# Mutating a nanobody against a cobalamin-binding protein

Glutamate is an awkward thing to grip. Its charged tip is comfortable in water, and a binder that covers it has to make up for the water it displaces. This site, on a cobalamin-binding protein from Bacillota, has a helix lined with glutamates, a short strand nearby, and a second helix that runs into a loop. The problem is to fit one nanobody to that mix of charge, backbone and hydrocarbon.

All structures and binding outcomes here come from computation, not measurement.

The target: MSDLLFEEMKTSVLEGEEDEAAELAKKAISLGLDMEKVLHEGFLLGIQEAGQLYEDGDYFLPELVCSADALKAALAVLNEKLVSNPELTSGEGKVILATVHGDVHDIGKTIVGSMMTAAGFEIHDLGADVPNEEVIEAVRELKPDILGLSALLTPTMEEQKNIIDMLSAANLRDQVKVIVGGAPVNQIWADKIGADGYSGNALSAVKLAKELLAGEQRA

The starting nanobody: QVQLQESGGGLVQSGGSLRLSCAASRNLSDFYFMGWYRQAPGNQRELVASISSSGIISYVDSVKGRFTISRDIAENTVYLQMNSLNPEDTAVYYCKGSELGRYGYEPYWGKGTQVTVSS

Structure prediction before any mutation:
């Protein structure tokens, strides 16, 4: 019985069924289901599979966006349980994600955020076109373990460097690991601007984040 | 549910002053970041001045020494005092408040107030 519900939860996210995902989350609460299993055998498996289908070319951006939206709907319903029981998603760290000033919405960053949530990170996605000062203040306020910066346009890549320099000027650079990404971004650029790492996709982003917080970086 | 209401815009001659107000429907301490943005026709919206929940203030270079951001926590209001205005300051000015949640980020924008500086 419970295995069928977890499969329905996974499928609701995988197929982007936002209303169904929310209803299944309500049902999970009312039935007193194990929230760790709800998350890790249900909803989060759905987004992991959607991410894999996207990487394989079997999903396109619209399908993946719908899957991410369905996951967000389920997590919103579960929020009180997650806040009241932080151990359910805690233990990996806090992450801020932002697309730099002058740049556009980045679905890849949304996928990274969803997959990092699945891996146990607390995610704060500031959206796109984020002023550098707002990024610095979010770092000061939240004291995240990781700052992820996306740039999709070659001219705006410089804002990633500007943010790193501003973190240093604010004496915050030592408190946060900086990961950079986006279509024009690569490892050479990350090294040049003094980022802690580069990720080209959502799966490598999760792996890199865990490696950076374990105290070792191996390229 | 969160509402930001700007006021204080208008027409002013070069060298003049205006004071913008942004009244919030919620405690200002709920926002880790509040800012004034402006957008001239055909341009990108740009941050002009910001104030954090802890009172840290920042300005873009083009307004330093002329503009002052402040807040009144008891009145839930953020202000922008604009002095020595020039025609390049002509824009719609927006108030923004940013709130962090555990699984979300919520930007709230006012509807904007027009500032026109004539030469």
């Amino acid at each position: 019985m419970s295995d069928l519900l977890f499969e329905e939860m996974k499928t609701s996210v995988l197929e982007g069924e936002e209303d169904e995902a929310a209803e299944l989350a309500k049902k999970a609460i009312s039935l007193g289901l194990d929230m760790e299993k709800v998350l890790h055998e249900g909803f989060l498996l759905g987004i992991q599979e959607a991410g894999q289908l996207y990487e394989d070319g079997d999903y396109f951006l619209p399908e993946l966006v719908c899957s991410a939206d369905a996951l967000k709907a389920a997590l919103a319903v579960l929020n009180e349980k997650l806040v009241s029981n932080p151990e359910l998603t805690s233990g990996e760290g806090k992450v801020i994600l932002a697309t730099v000033h002058g740049d556009v919405h980045d679905i890849g960053k949304t996928i990274v955020g969803s997959m990092m949530t699945a891996a146990g990170f607390e995610i704060h996605d500031l959206g796109a076109d984020v002023p550098n000062e707002e990024v610095i203040e979010a770092v000061r306020e939240l004291k995240p373990d990781i700052l992820g910066l996306s740039a999709l346009l070659t001219p705006t890549m410089e804002e990633q460097k500007n943010i790193i320099d501003m973190l240093s000027a604010a004496n915050l650079r030592d408190q946060v690991k900086v990961i950079v990404g986006g279509a024009p971004v690569n490892q050479i650029w990350a090294d040049k601007i003094g980022a802690d790492g580069y990720s080209g996709n959502a799966l490598s982003a999760v792996k890199l984040a865990k490696e950076l917080l374990a105290g070792e970086q191996r390229a | 549910q969160v509402q930001l209401q700007e006021s204080g815009g208008g027409l002013v001659q070069s060298g003049g002053s205006l004071r913008l107000s942004c009244a919030a429907s919620r405690n200002l301490s709920d926002f880790y970041f509040m800012g004034w943005y402006r957008q001239a026709p055909g341009n990108q919206r740009e941050l002009v001045a910001s104030i954090s929940s802890s009172g840290i203030i920042s300005y873009v270079d083009s307004v330093k020494g002329r503009f002052t951001i402040s807040r009144d926590i008891a009145e839930n209001t953020v202000y922008l005092q604009m002095n020595s205005l020039n025609p390049e300051d002509t824009a719609v000015y927006y108030c923004k408040g940013s709130e962090l949640g555990r699984y979300g980020y919520e930007p709230y924008w006012g509807k904007g107030t027009q500032v026109t500086v004539s030469s």

Residues are numbered sequentially along each chain, not by an antibody scheme. Each mutant is made from the working design, the best nanobody so far, and compared with it.

Mutant 1. Binding with Y32->H and F33->N is predicted to worsen sharply. In the starting design, these CDR1 rings cover the target's acidic helix: Y32 lies against E134, E137, A138 and E141 and hydrogen-bonds to E134, while F33 rests on E133, E134 and E137. The mutant has no reliable pose. Smaller, more polar side chains probably cover the glutamates' hydrocarbon stems less well.

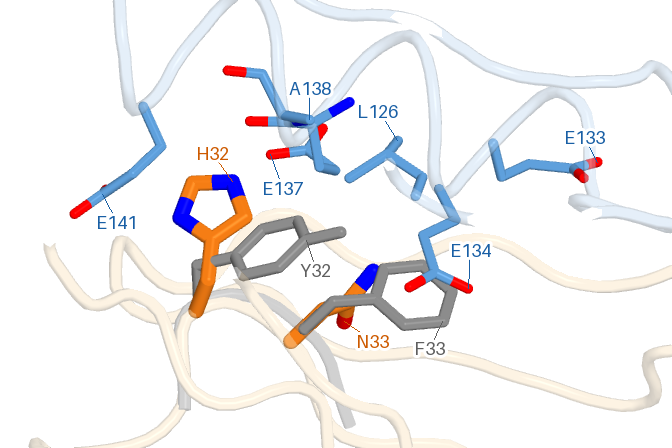
Overlay of Y32->H and F33->N by target E133, E134, E137, A138 and E141, with old side chains gray, new ones orange and target residues blue. Here and below, any dashes link polar atoms that lie close in one sampled model; the text counts only contacts that most of the models share.

Mutant 2. With Y103->H in place, the target is predicted to be engaged better than by the working design. In CDR3, the tyrosine touches target L82 and hydrogen-bonds to T89. The histidine only grazes target N79, and the binder's R102 loses its contact with target E122, so the contacts do not explain the gain. H103 is carried forward.

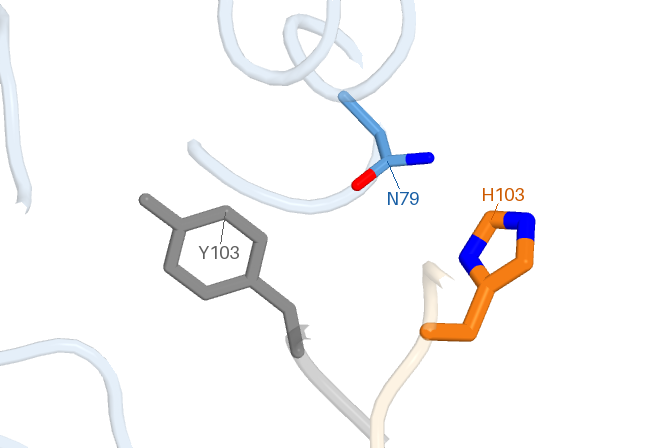
Overlay of Y103->H near target N79.

Mutant 3. Our model suggests that S58->D with G104->Y greatly hinders recognition of the target. S58, in CDR2, hydrogen-bonds to target E133, and G104, in CDR3, just brushes target H124. No convincing complex emerges for the mutant. Aspartate would put a negative charge beside a glutamate, and tyrosine adds a ring where there was no side chain. Either could be responsible.

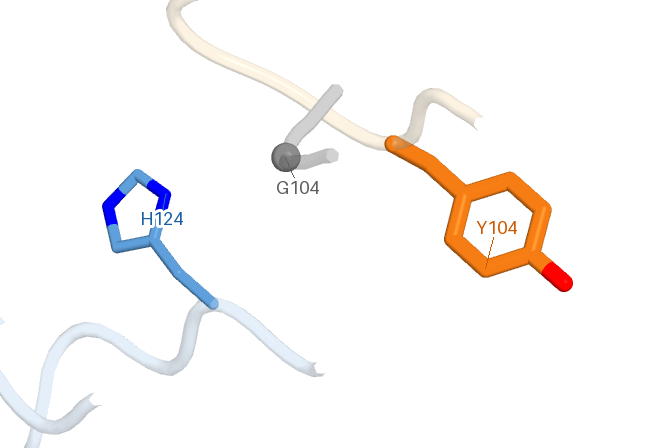
Overlay of G104->Y near target H124.

Mutant 4. Predicted binding to the target, given Y32->E and Y105->N, drops steeply. Both tyrosines hydrogen-bond to target E134, and Y105, in CDR3, also lies against target D125 and L126. The mutant's placement is uncertain. It gives up both rings and brings an acid to an acidic helix, a plausible source of repulsion.

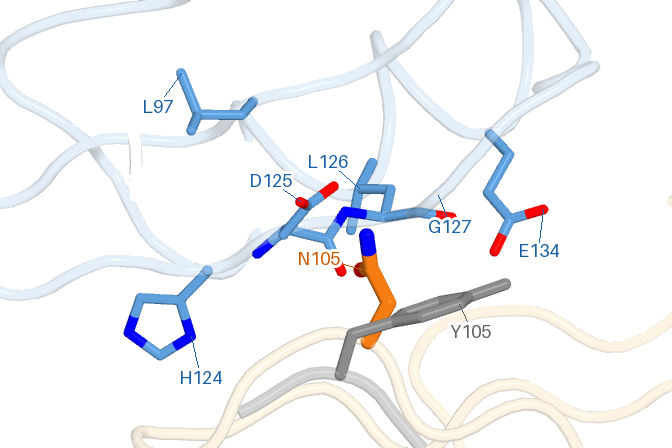
Overlay of Y105->N near target H124, D125, L126 and E134.

Mutant 5. If you make K96->R in this binder, predicted binding goes down a long way. K96, at the base of CDR3, forms a salt bridge with target E134, whereas the arginine mutant finds no dependable pose. This lone mutation keeps the positive charge, so charge is not enough. Arginine's longer reach and broad, flat tip may not fit where lysine's compact amine does.

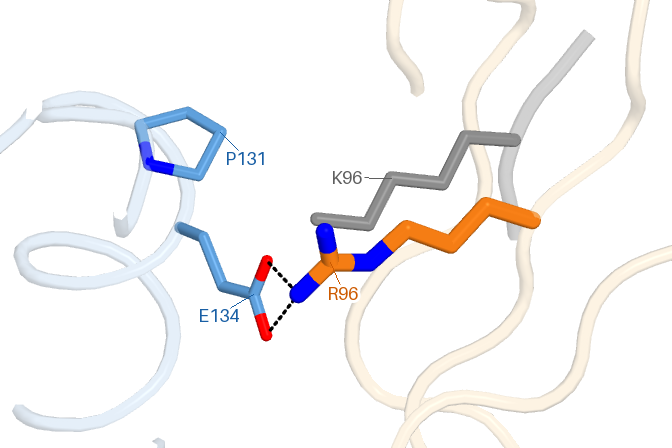
K96->R beside target P131 and E134.

Mutant 6. Binding with S50->N and S52->N is expected to worsen markedly. Both serines are in CDR2, where S50 skims target E133 and S52 sits against E137. The model cannot place the mutant with confidence. Asparagine can hydrogen-bond to glutamate, but the pair of larger side chains may need more room than this face allows.

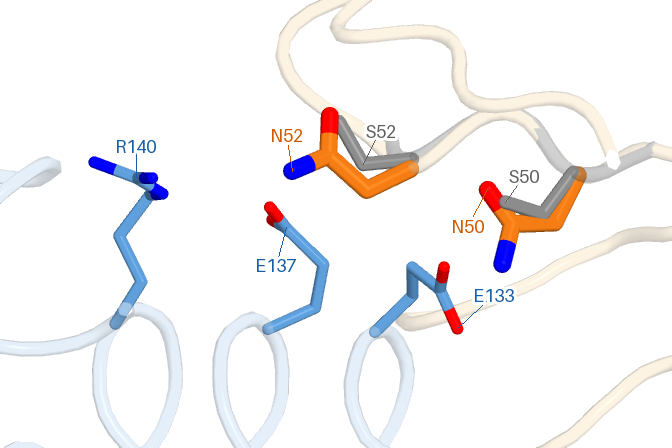
Overlay of S50->N and S52->N near target E133, E137 and R140.

Mutant 7. With S98->L and Y105->V in place, the target is predicted to be engaged far worse than by the working design. Both original CDR3 side chains offer a hydroxyl to target E134. Neither leucine nor valine can do so, and the resulting pose is unreliable. A likely cost is covering a carboxylate while taking away its polar partners.

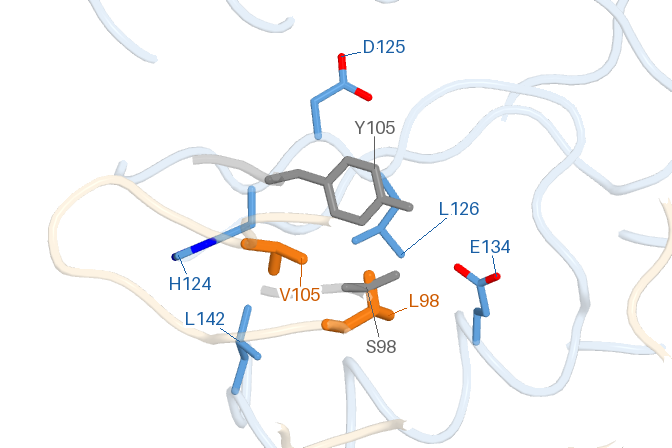
S98->L and Y105->V near target H124, D125, L126, E134 and L142.

Mutant 8. Our model suggests that R102->K with H103->N has little effect on recognition of the target. At this CDR3 tip, lysine grazes target V83 just as arginine does, while asparagine loses histidine's faint touch on target N79 and makes no lasting contact. There seems to be little to lose here in this pose. The working design keeps R102 and H103.

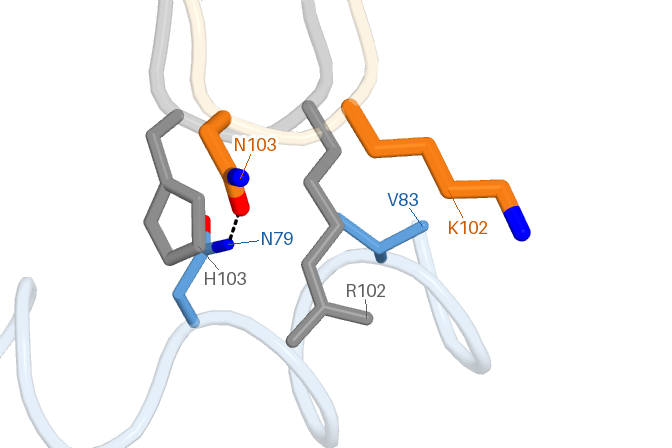
R102->K and H103->N near target N79 and V83.

Mutant 9. Predicted binding to the target, given Y32->F and S52->A, rises. F32 gives up the hydrogen bond to target E134 but still covers E134, E137, A138 and E141, and A52 meets target E137 as the serine did. Each mutation removes a hydroxyl while preserving shape, which may make this face cheaper to pull out of water. Their shares of the gain are unknown, and both join the working design.

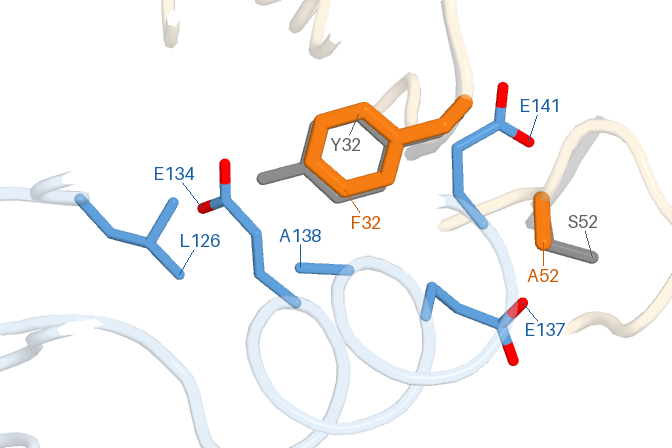
Y32->F and S52->A near target L126, E134, E137, A138 and E141.

Mutant 10. If you make I56->F and S98->D in this binder, predicted binding goes down sharply. I56, in CDR2, has only glancing contact with target E137 and R140, while S98 hydrogen-bonds to E134. The mutant yields no trustworthy pose. Swapping that hydrogen-bond donor for a like charge is the easier loss to rationalize, though the bulky ring could contribute.

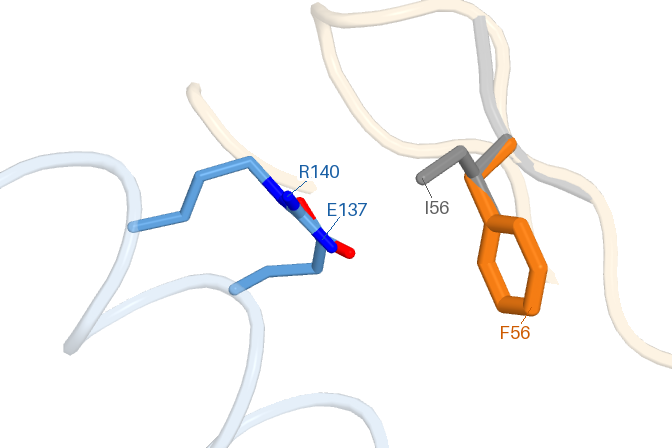
Overlay of I56->F near target E137 and R140.

Mutant 11. Binding with A52->I and Y105->F is predicted to worsen greatly. A52 sits against target E137, and Y105 contacts target D125, L126 and E134, hydrogen-bonding to the last. The mutant's pose is left in doubt. Phenylalanine keeps the ring but cannot make that bond, and isoleucine may crowd the helix, so this pair does not settle what the hydroxyl is worth.

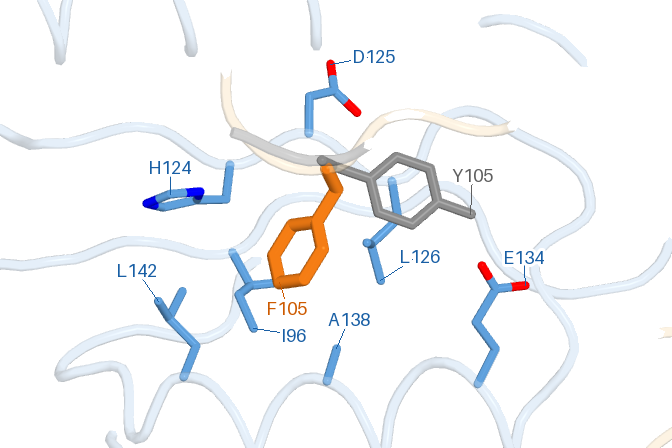
Y105->F near target H124, D125, L126, E134 and A138.

Mutant 12. With S53->K and Y105->I in place, the target is expected to be engaged much worse than by the working design. In CDR2, K53 turns a slight touch on target E141 into a salt bridge. I105 contacts target H124 and L126 but lets go of D125 and E134. The binder's L100 also loses target H124 and A138, while its R102 gains contact with target V83. The new salt bridge apparently cannot make up for the disturbed CDR3 packing.

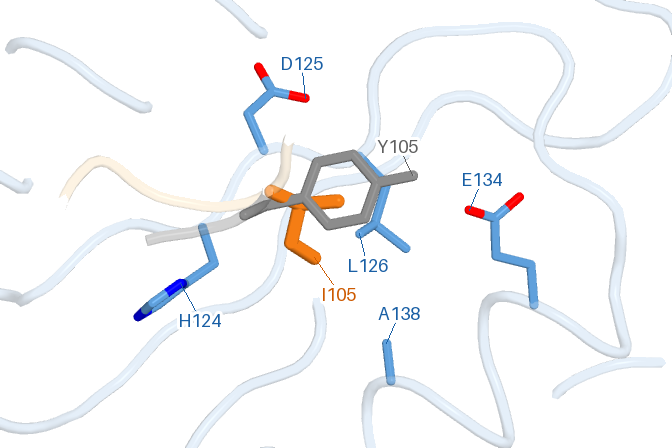
Y105->I near target H124, D125, L126, E134 and A138.

Mutant 13. Our model suggests that K96->Q with L100->M strongly hinders recognition of the target. K96 pairs with target E134, and L100, in CDR3, nestles between H124 on the target's strand and A138 on its helix. No credible pose is found for the mutant. Glutamine forfeits the salt bridge, which may be enough to explain the result, and flexible methionine may also fit less snugly than leucine.

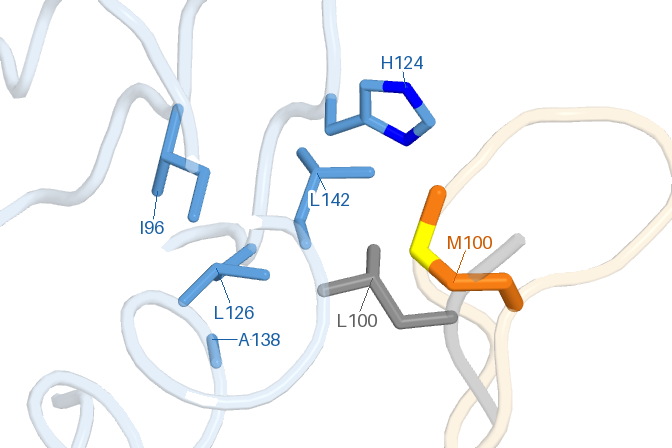
Overlay of L100->M near target I96, H124, L126, A138 and L142.

Mutant 14. Predicted binding to the target, given F32->H and S98->N, drops a long way. F32 spreads over the target's acidic helix, and S98 hydrogen-bonds to E134 on it. The mutant does not settle into a clear pose. Histidine keeps a ring and asparagine keeps a donor, so the trouble may lie in the ring's polarity or the donor's extra length.

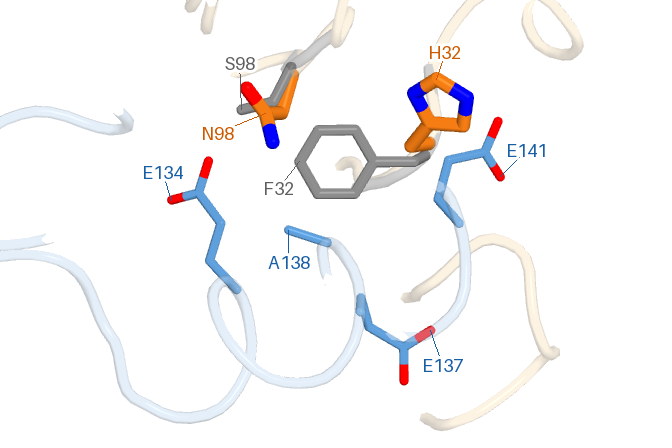
Overlay of F32->H and S98->N near target E134, E137, A138 and E141.

Mutant 15. If you make F32->T and F33->L in this binder, expected binding goes down steeply. Together the phenylalanines span the target helix from E133 to E141, and without them the model has no firm placement. Threonine is much smaller, and leucine, though hydrophobic, lacks a flat face. Broad coverage is probably what goes missing.

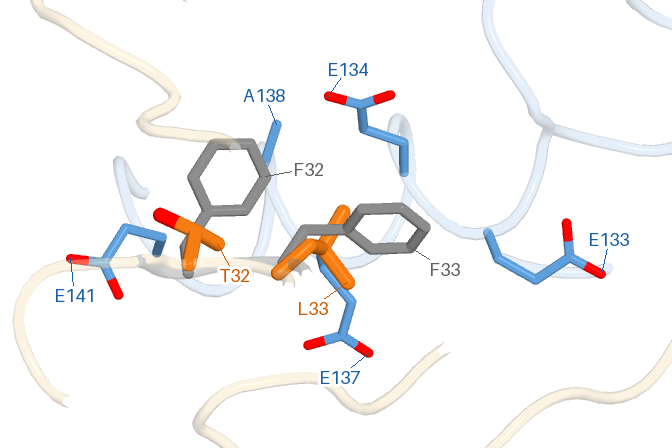
Overlay of F32->T and F33->L near target E133, E134, E137, A138 and E141.

Mutant 16. Binding with F32->S and I56->V is predicted to worsen severely, and the pose becomes uncertain. Valine only trims a side chain that scarcely reaches target E137 and R140. Serine removes the whole ring that lies across target E134, E137, A138 and E141, making it the likelier cause, although it is not tested alone.

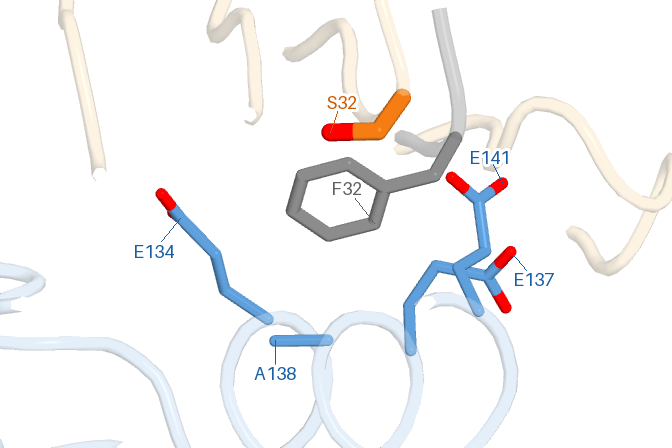
F32->S beside target E134, E137, A138 and E141.

Mutant 17. With I56->T and G101->L in place, the target is predicted to be engaged better than by the working design. T56 stays in light contact with target E137 and R140. In CDR3, where G101 only brushed target H124, L101 makes a backbone hydrogen bond to it and leans on target N79. The binder's R102 gains a backbone hydrogen bond to target N79, a hydrogen bond to the backbone of P86 and a salt bridge with E122. Leucine may steady the loop by replacing flexible glycine, but its effect cannot be separated from threonine's. Both mutations are kept.

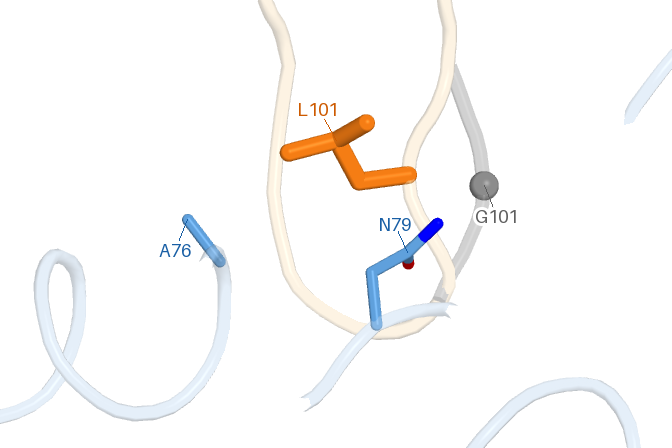
Overlay of G101->L near target A76 and N79.

Mutant 18. Our model suggests that F33->I with S58->A greatly hinders recognition of the target. F33 reaches target E133, E134 and E137, but isoleucine holds on to E134 only. A58 still touches target E133, without serine's hydrogen bond. Both mutations loosen the hold on E133, which plausibly contributes to the loss.

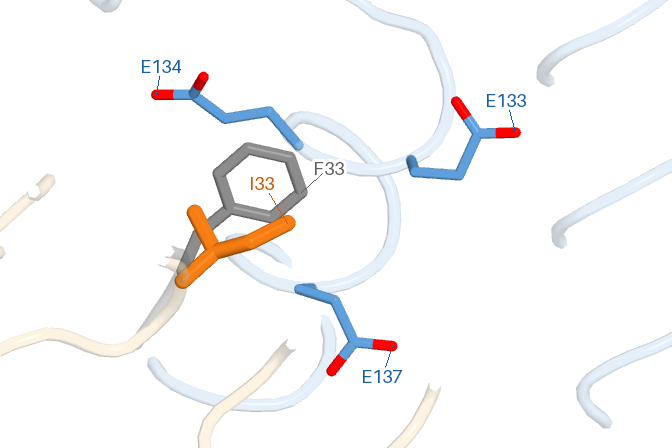
F33->I beside target E133, E134 and E137.

The best design overall is mutant 17, which carries Y32->F, S52->A, I56->T, G101->L and Y103->H. It has a confidently modelled interface and is predicted to bind far better than the starting nanobody.

Its sequence: QVQLQESGGGLVQSGGSLRLSCAASRNLSDFFFMGWYRQAPGNQRELVASIASSGTISYVDSVKGRFTISRDIAENTVYLQMNSLNPEDTAVYYCKGSELLRHGYEPYWGKGTQVTVSS

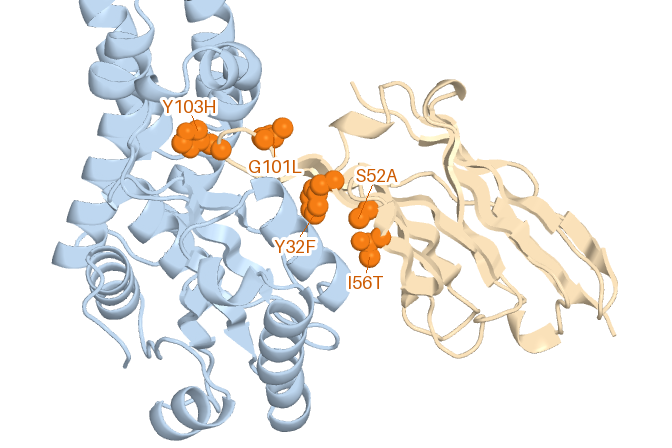
The final complex, with the target pale blue, the binder pale orange and side chains that differ from the start as orange spheres.

So what does this target want? On its acidic helix, the predictions favor broad rings and well-placed polar partners. The binder's F32 and F33 cover the glutamates, and small A52 fits against target E137. Target E134 takes a salt bridge from the binder's K96 and hydrogen bonds from its S98 and Y105, while the binder's S54 and S58 hydrogen-bond to target E137 and E133, respectively.

Across the rest of the site, the predictions favor a closely seated CDR3. In the final model, the binder's L100 links the target's strand and acidic helix, L101 rests on target N79, and G104 makes backbone hydrogen bonds to target I123 and H124. The binder's R102 and H103 now both reach target T89 and E122, though these positions tolerated substitution earlier.

The predictions argue against arginine at binder position 96. Less certainly, since those mutations came in pairs, they argue against shrinking the rings at 32 and 33, enlarging 52 or 104, replacing S98 or Y105, and placing acids opposite the target's glutamates.